User: The target is a carrier domain-containing protein from Gammaproteobacteria.

Target sequence: MWCNHVIIKINHREEFMDTLIELLTNTFGIDESEINRYKTLEDMGLDSICIVELQVEIERKFSKKDGSLTLINTDTLDNILMKLDDI

Starting minibinder: SYKSLAIRLFKLVLSSNDIEEKRKVAKRLYELVREYLGGKELPPYDFEKMSVDEAVEIAEKDVNIILNN

A model of the two together, with the target as the first chain:
Amino acid sequence: MWCNHVIIKINHREEFMDTLIELLTNTFGIDESEINRYKTLEDMGLDSICIVELQVEIERKFSKKDGSLTLINTDTLDNILMKLDDI
Amino acid sequence: SYKSLAIRLFKLVLSSNDIEEKRKVAKRLYELVREYLGGKELPPYDFEKMSVDEAVEIAEKDVNIILNN
């Protein structure tokens, strides 16, 4: 029997991760096969310009203050989500 | 927004220690300004052949176009 608290947490995290993956695939053209929890932004093929564009798009998509998110080439998707929780 | 992206791209132009990266980012900022202006004709720069100082000057002009509108 699933606890409602656990089910709600799982769905919330999966929604945020799904949104981030959709942004990478639909807006930045990254193949879904190249996206997993162990790959960095650099491993996924994002250069410095793309990372700057990604920062702006994530801030917009997740309704964060302009300029609040800073990403580096060694960030993973989990790092991005942790940074979003902090801002 | 165009302003947020322009500011971040300009900061990258200034902070980068890689001449080729500076030119690439300045070119992206120029393209952003063209999009912002609805395709208005801008000077036809060749970023591959210009000096890095020229690229930085263009980037500064470009970011100011977006910031002042």

The structures and binding effects here are a model's predictions, presumably sensible estimates, and none is measured.

What does S4Y+R8N+V25W do to the binder?

Advisor: It brings a large predicted loss, with no reliable pose. Originally, binder Arg8 in helix 1 lies against target Val52 and Gln55, forms a salt bridge with Glu59 and hydrogen-bonds to the Leu69 backbone. Asparagine lacks that reach and charge. Added bulk may also crowd binder position 4 and position 25, where a helix 2 valine meets target Ile49.

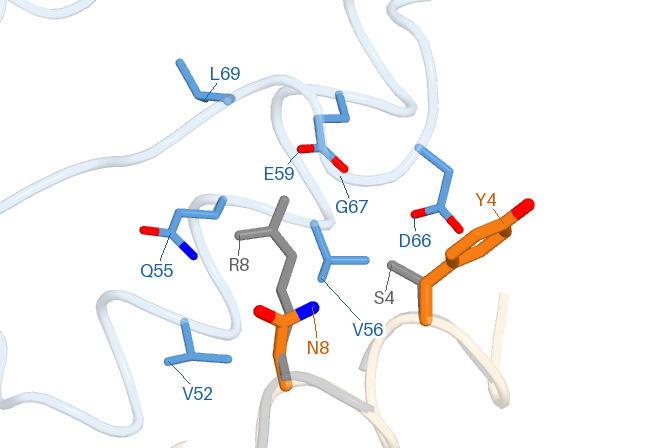
R8N and S4Y overlaid on the earlier pose near target Val52, Glu59 and Asp66, with old side chains gray, new ones orange and target residues blue. Only one of the repeated predictions is pictured each time, with dashes for its possible hydrogen bonds; the text counts only contacts that most of the models share.

User: What about S4R alone?

Advisor: It comes out behind the starting design in the prediction. Binder Ser4, in helix 1, only grazes target Val56, Glu59 and Asp66. Arginine might seem suited to those acids, but the binder's placement becomes uncertain, and the contacts don't explain why.

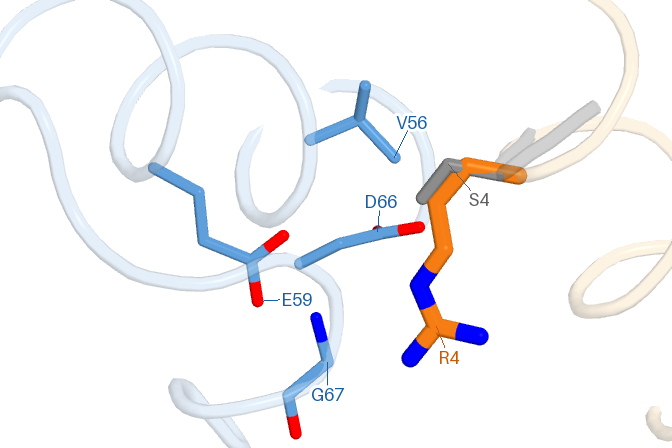
S4R near target Val56, Glu59 and Asp66.

User: And R8Y+L12Y+K24A?

Advisor: Predicted affinity decreases sharply, and no dependable pose emerges. The binder gives up Arg8's charge, puts a ring where Leu12 in helix 1 meets target Ser48, and shortens Lys24 in helix 2, which rests on target Ile49. Any of these could contribute.

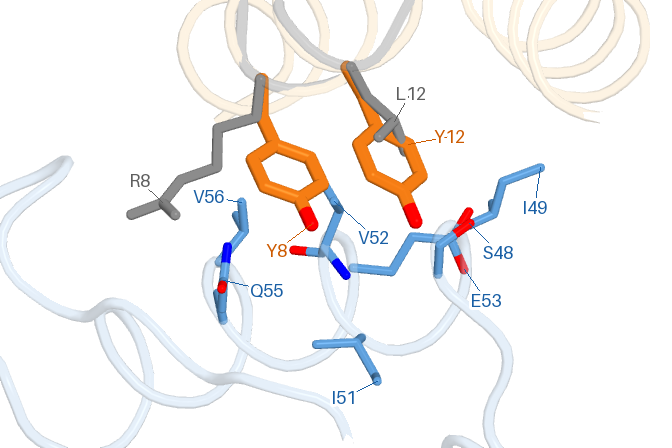
R8Y and L12Y overlaid on the earlier pose near target Ser48, Val52 and Gln55.

User: How does L5V+L9E+R28D fare?

Advisor: The modelled interaction gets much weaker, with no trustworthy arrangement. In helix 1, binder Leu5 normally covers target Glu53 and Val56, while Leu9 touches target Val52. Binder Arg28, in helix 2, leans on target Ile49 and pairs with Glu53. The swaps plausibly thin the hydrophobic packing and turn a salt bridge into repulsion.

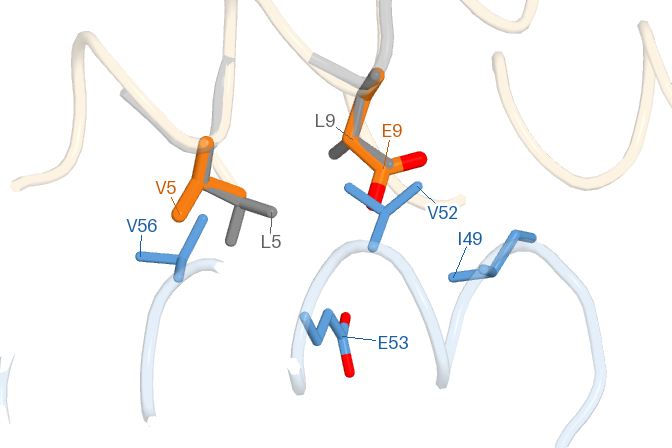
L5V and L9E overlaid on the earlier pose near target Val52, Glu53 and Val56.

User: What happens with L9P?

Advisor: It falls far behind in the prediction and has no clear pose. Proline lacks a backbone NH and tends to kink helices, so it may distort the binder's helix 1 as well as remove the leucine against target Val52.

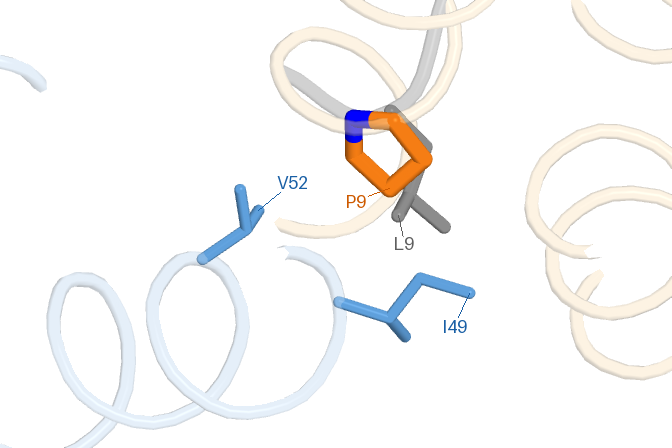
L9P overlaid on the earlier pose near target Ile49 and Val52.

User: And L9I?

Advisor: This too is a large predicted loss, leaving the docking uncertain. Isoleucine matches leucine in size and hydrophobicity but branches closer to the backbone. That suggests binder position 9 needs a particular shape, either against target Val52 or within its own helix.

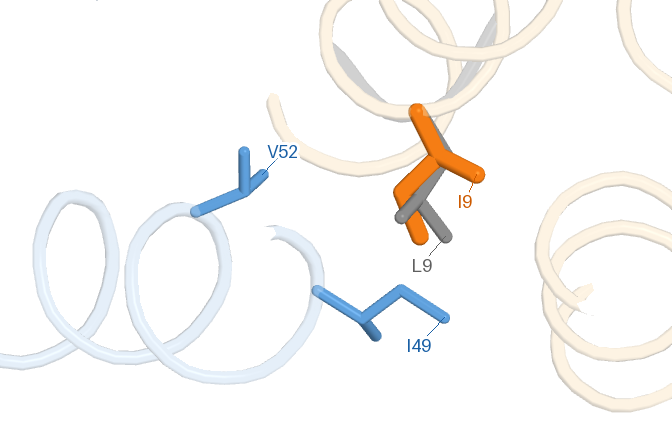
L9I near target Ile49 and Val52.

User: What does L12S do?

Advisor: Predicted affinity drops steeply, and the model cannot place the binder with confidence. Serine could in principle hydrogen-bond to target Ser48, but it probably leaves empty much of the space that binder Leu12 fills.

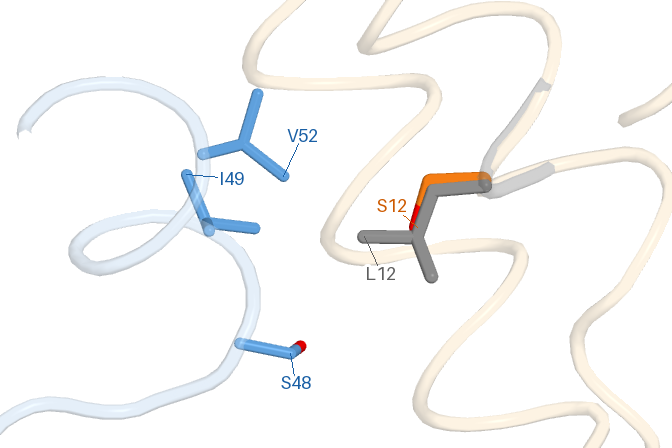
L12S overlaid on the earlier pose near target Ser48, Ile49 and Val52.

User: How about R8A+L9K+E21T?

Advisor: The design comes out far behind, without a credible predicted pose. Binder Ala8 cannot bridge to target Glu59, and binder Lys9 brings charge toward the nonpolar target Val52. Threonine may also be too short to keep the hydrogen bond from binder Glu21, in helix 2, to target Ser48. Their separate effects are unknown.

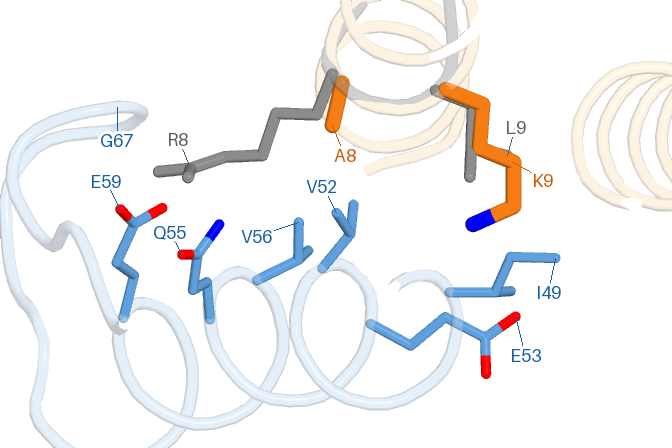
R8A and L9K overlaid on the earlier pose near target Val52, Gln55 and Glu59.

User: And L5V+K24I+R28H?

Advisor: The modelled interaction weakens greatly, and the binding geometry is unresolved. Both binder Lys24 and Arg28 originally lay their long side chains against target Ile49. The replacements are shorter, and the mostly neutral histidine is probably a poor partner for target Glu53. Binder Val5 also offers less reach than leucine.

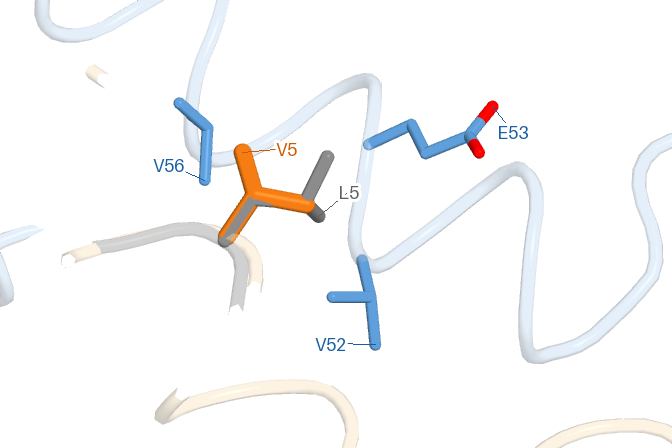
L5V overlaid on the earlier pose near target Val52, Glu53 and Val56.

User: What comes of S4M+R8F+L9I?

Advisor: A large predicted loss, again with a doubtful pose. L9I does comparable harm alone, so the other swaps are hard to judge, though neither binder Met4 nor Phe8 can offer a salt bridge to target Glu59.

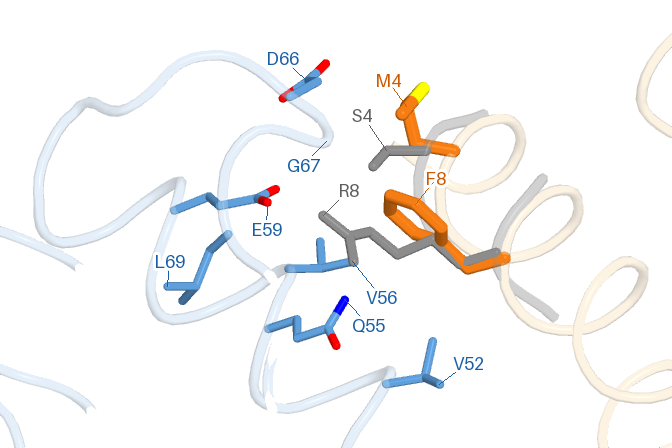
R8F and S4M near target Val52, Glu59 and Asp66.

User: What about L5V+R8P+R28A?

Advisor: Predicted affinity decreases greatly, and no convincing complex forms. The binder loses the arginines that pair with target Glu59 and Glu53, while its Leu5 shrinks and the proline may bend helix 1.

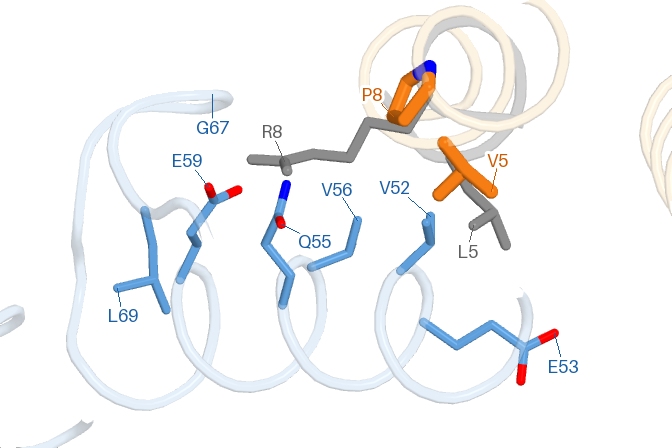
R8P and L5V near target Glu53, Val56 and Glu59.

User: And L5A+R8H+R28E?

Advisor: It lands far behind in the prediction, with its position on the target unclear. Binder Ala5 would cover little of target Val56, binder His8 lacks arginine's reach and steady charge, and binder Glu28 would face a like charge on target Glu53.

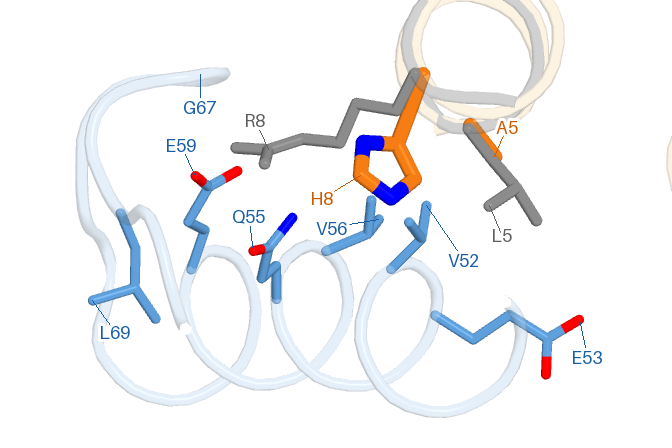
R8H and L5A overlaid on the earlier pose near target Glu53, Val56 and Glu59.

User: How does L5G do?

Advisor: The modelled interaction gets far weaker, and the pose is unreliable. This isolates binder position 5: glycine removes the side chain lying on target Glu53 and Val56, and may loosen the helix too.

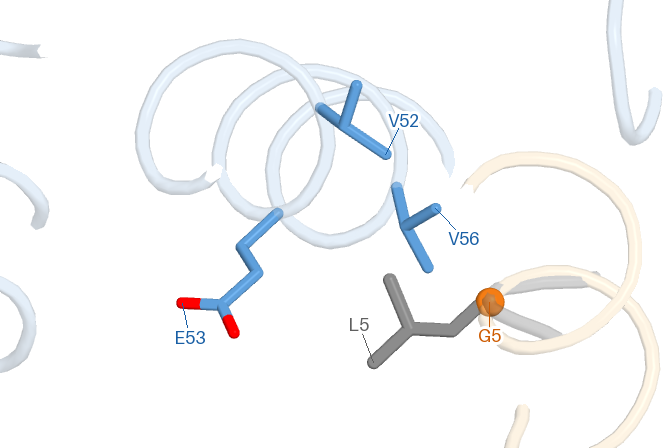
L5G overlaid on the earlier pose near target Val52, Glu53 and Val56.

User: And S1L+L5F+L9Q?

Advisor: The predicted loss is large, with no settled placement. Binder Ser1, in the terminal loop, only brushes target Val56 and Arg60. A ring at binder position 5 or a polar Gln9 beside target Val52 seems a likelier cause, but neither is tested alone.

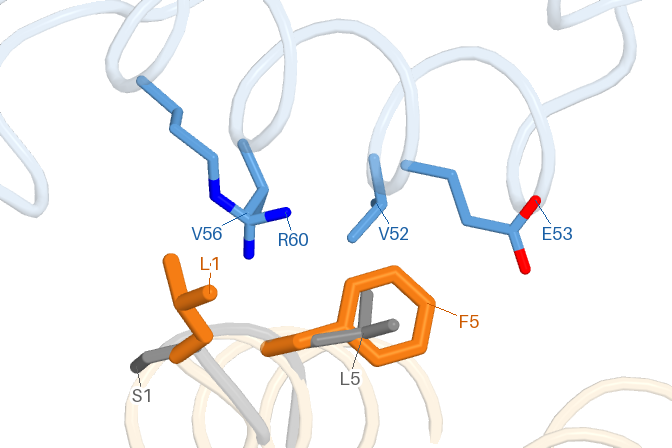
L5F and S1L overlaid on the earlier pose near target Glu53, Val56 and Arg60.

User: What does L12F give?

Advisor: Predicted affinity falls substantially, and the model is unsure where the binder sits. Since both serine and phenylalanine do poorly at binder position 12, the site by target Ser48 seems to favor leucine's intermediate size. The starting sequence remains the best design so far.

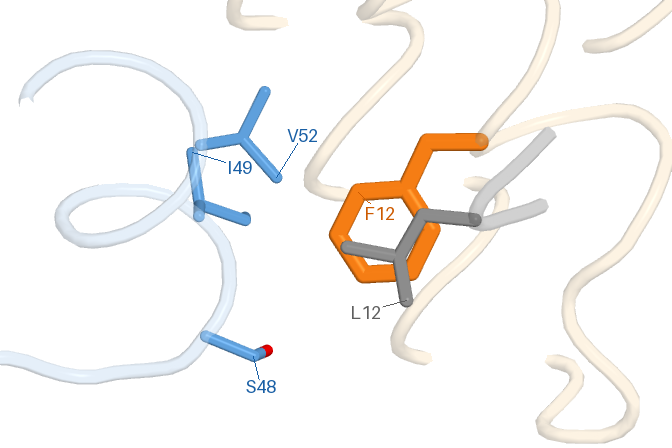
L12F near target Ser48, Ile49 and Val52.

User: What about S4N?

Advisor: It brings a large predicted gain and becomes the best design so far. Where serine makes only glancing contact, binder Asn4 hydrogen-bonds to target Glu59 and rests against Asp66 in a target loop. Its compact amide apparently reaches these residues while fitting better than the much longer arginine.

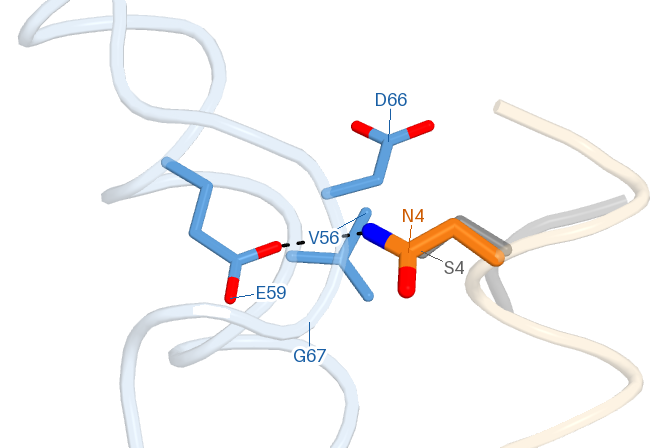
S4N near target Glu59, Asp66 and Gly67.

User: Keeping S4N, what does R8K+E41P+N64S do?

Advisor: It comes out ahead of the best design so far in the prediction, and all three swaps are kept. Binder Lys8 preserves arginine's contacts with target Val52, Gln55, Glu59 and the Leu69 backbone, and now touches Val56 too. Binder Asn4 gains a hydrogen bond to the target Gly67 backbone, perhaps because lysine's slimmer tip leaves room. Binder positions 41, in a loop, and 64, in helix 3, make no lasting target contact before or after. They could still act through the fold, so the gain cannot be assigned to R8K alone.

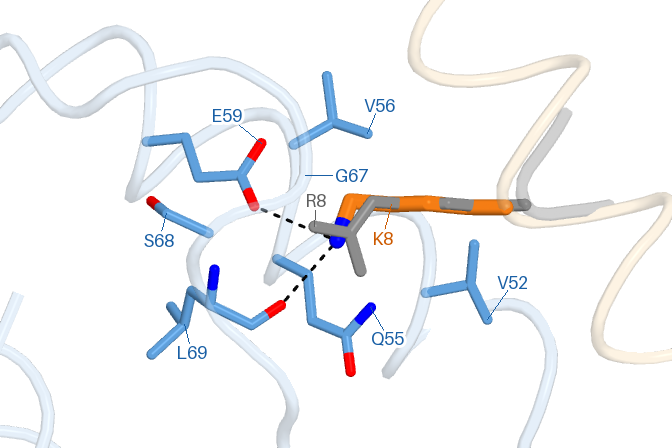
R8K near target Val52, Gln55, Val56, Glu59 and Leu69.

User: Which design is best overall?

Advisor: The one carrying S4N+R8K+E41P+N64S, which is far ahead of the start in the prediction and has a confidently modelled interface.

Final sequence: SYKNLAIKLFKLVLSSNDIEEKRKVAKRLYELVREYLGGKPLPPYDFEKMSVDEAVEIAEKDVSIILNN

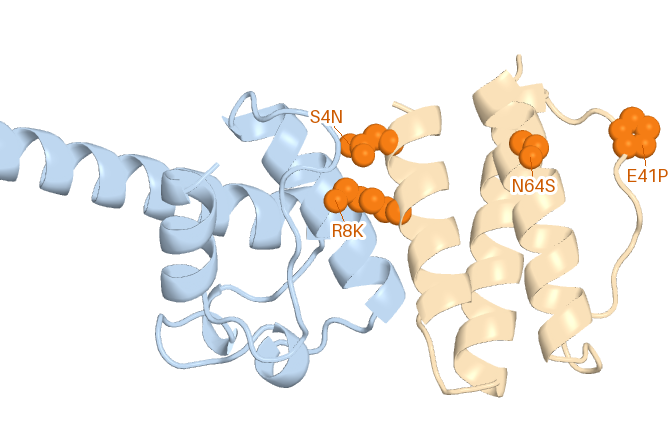
The final complex, with the target pale blue, the binder pale orange and side chains changed from the start as orange spheres.

User: What does this target want from a binder?

Advisor: The predictions favor leucines at binder positions 5, 9 and 12, running along target Val56, Val52 and Ser48. Beside them, they favor a compact amide at binder position 4 for target Glu59, Asp66 and Gly67, and a long positive side chain at position 8 for target Glu59 and the Leu69 backbone.

In helix 2, the best design keeps binder Glu21 bonded to target Ser48, Val25 against target Ile49, and Arg28 on target Ile49 and Glu53. Binder Lys24 is retained but no longer shows its contact with target Ile49. These positions change only alongside others, so their individual needs are less certain.

The predictions disfavor shrinking, enlarging or rebranching the leucines, putting proline or glycine in helix 1, and placing arginine at position 4. Combinations that remove the positive charge at binder position 8 or 28 also fare poorly in the model.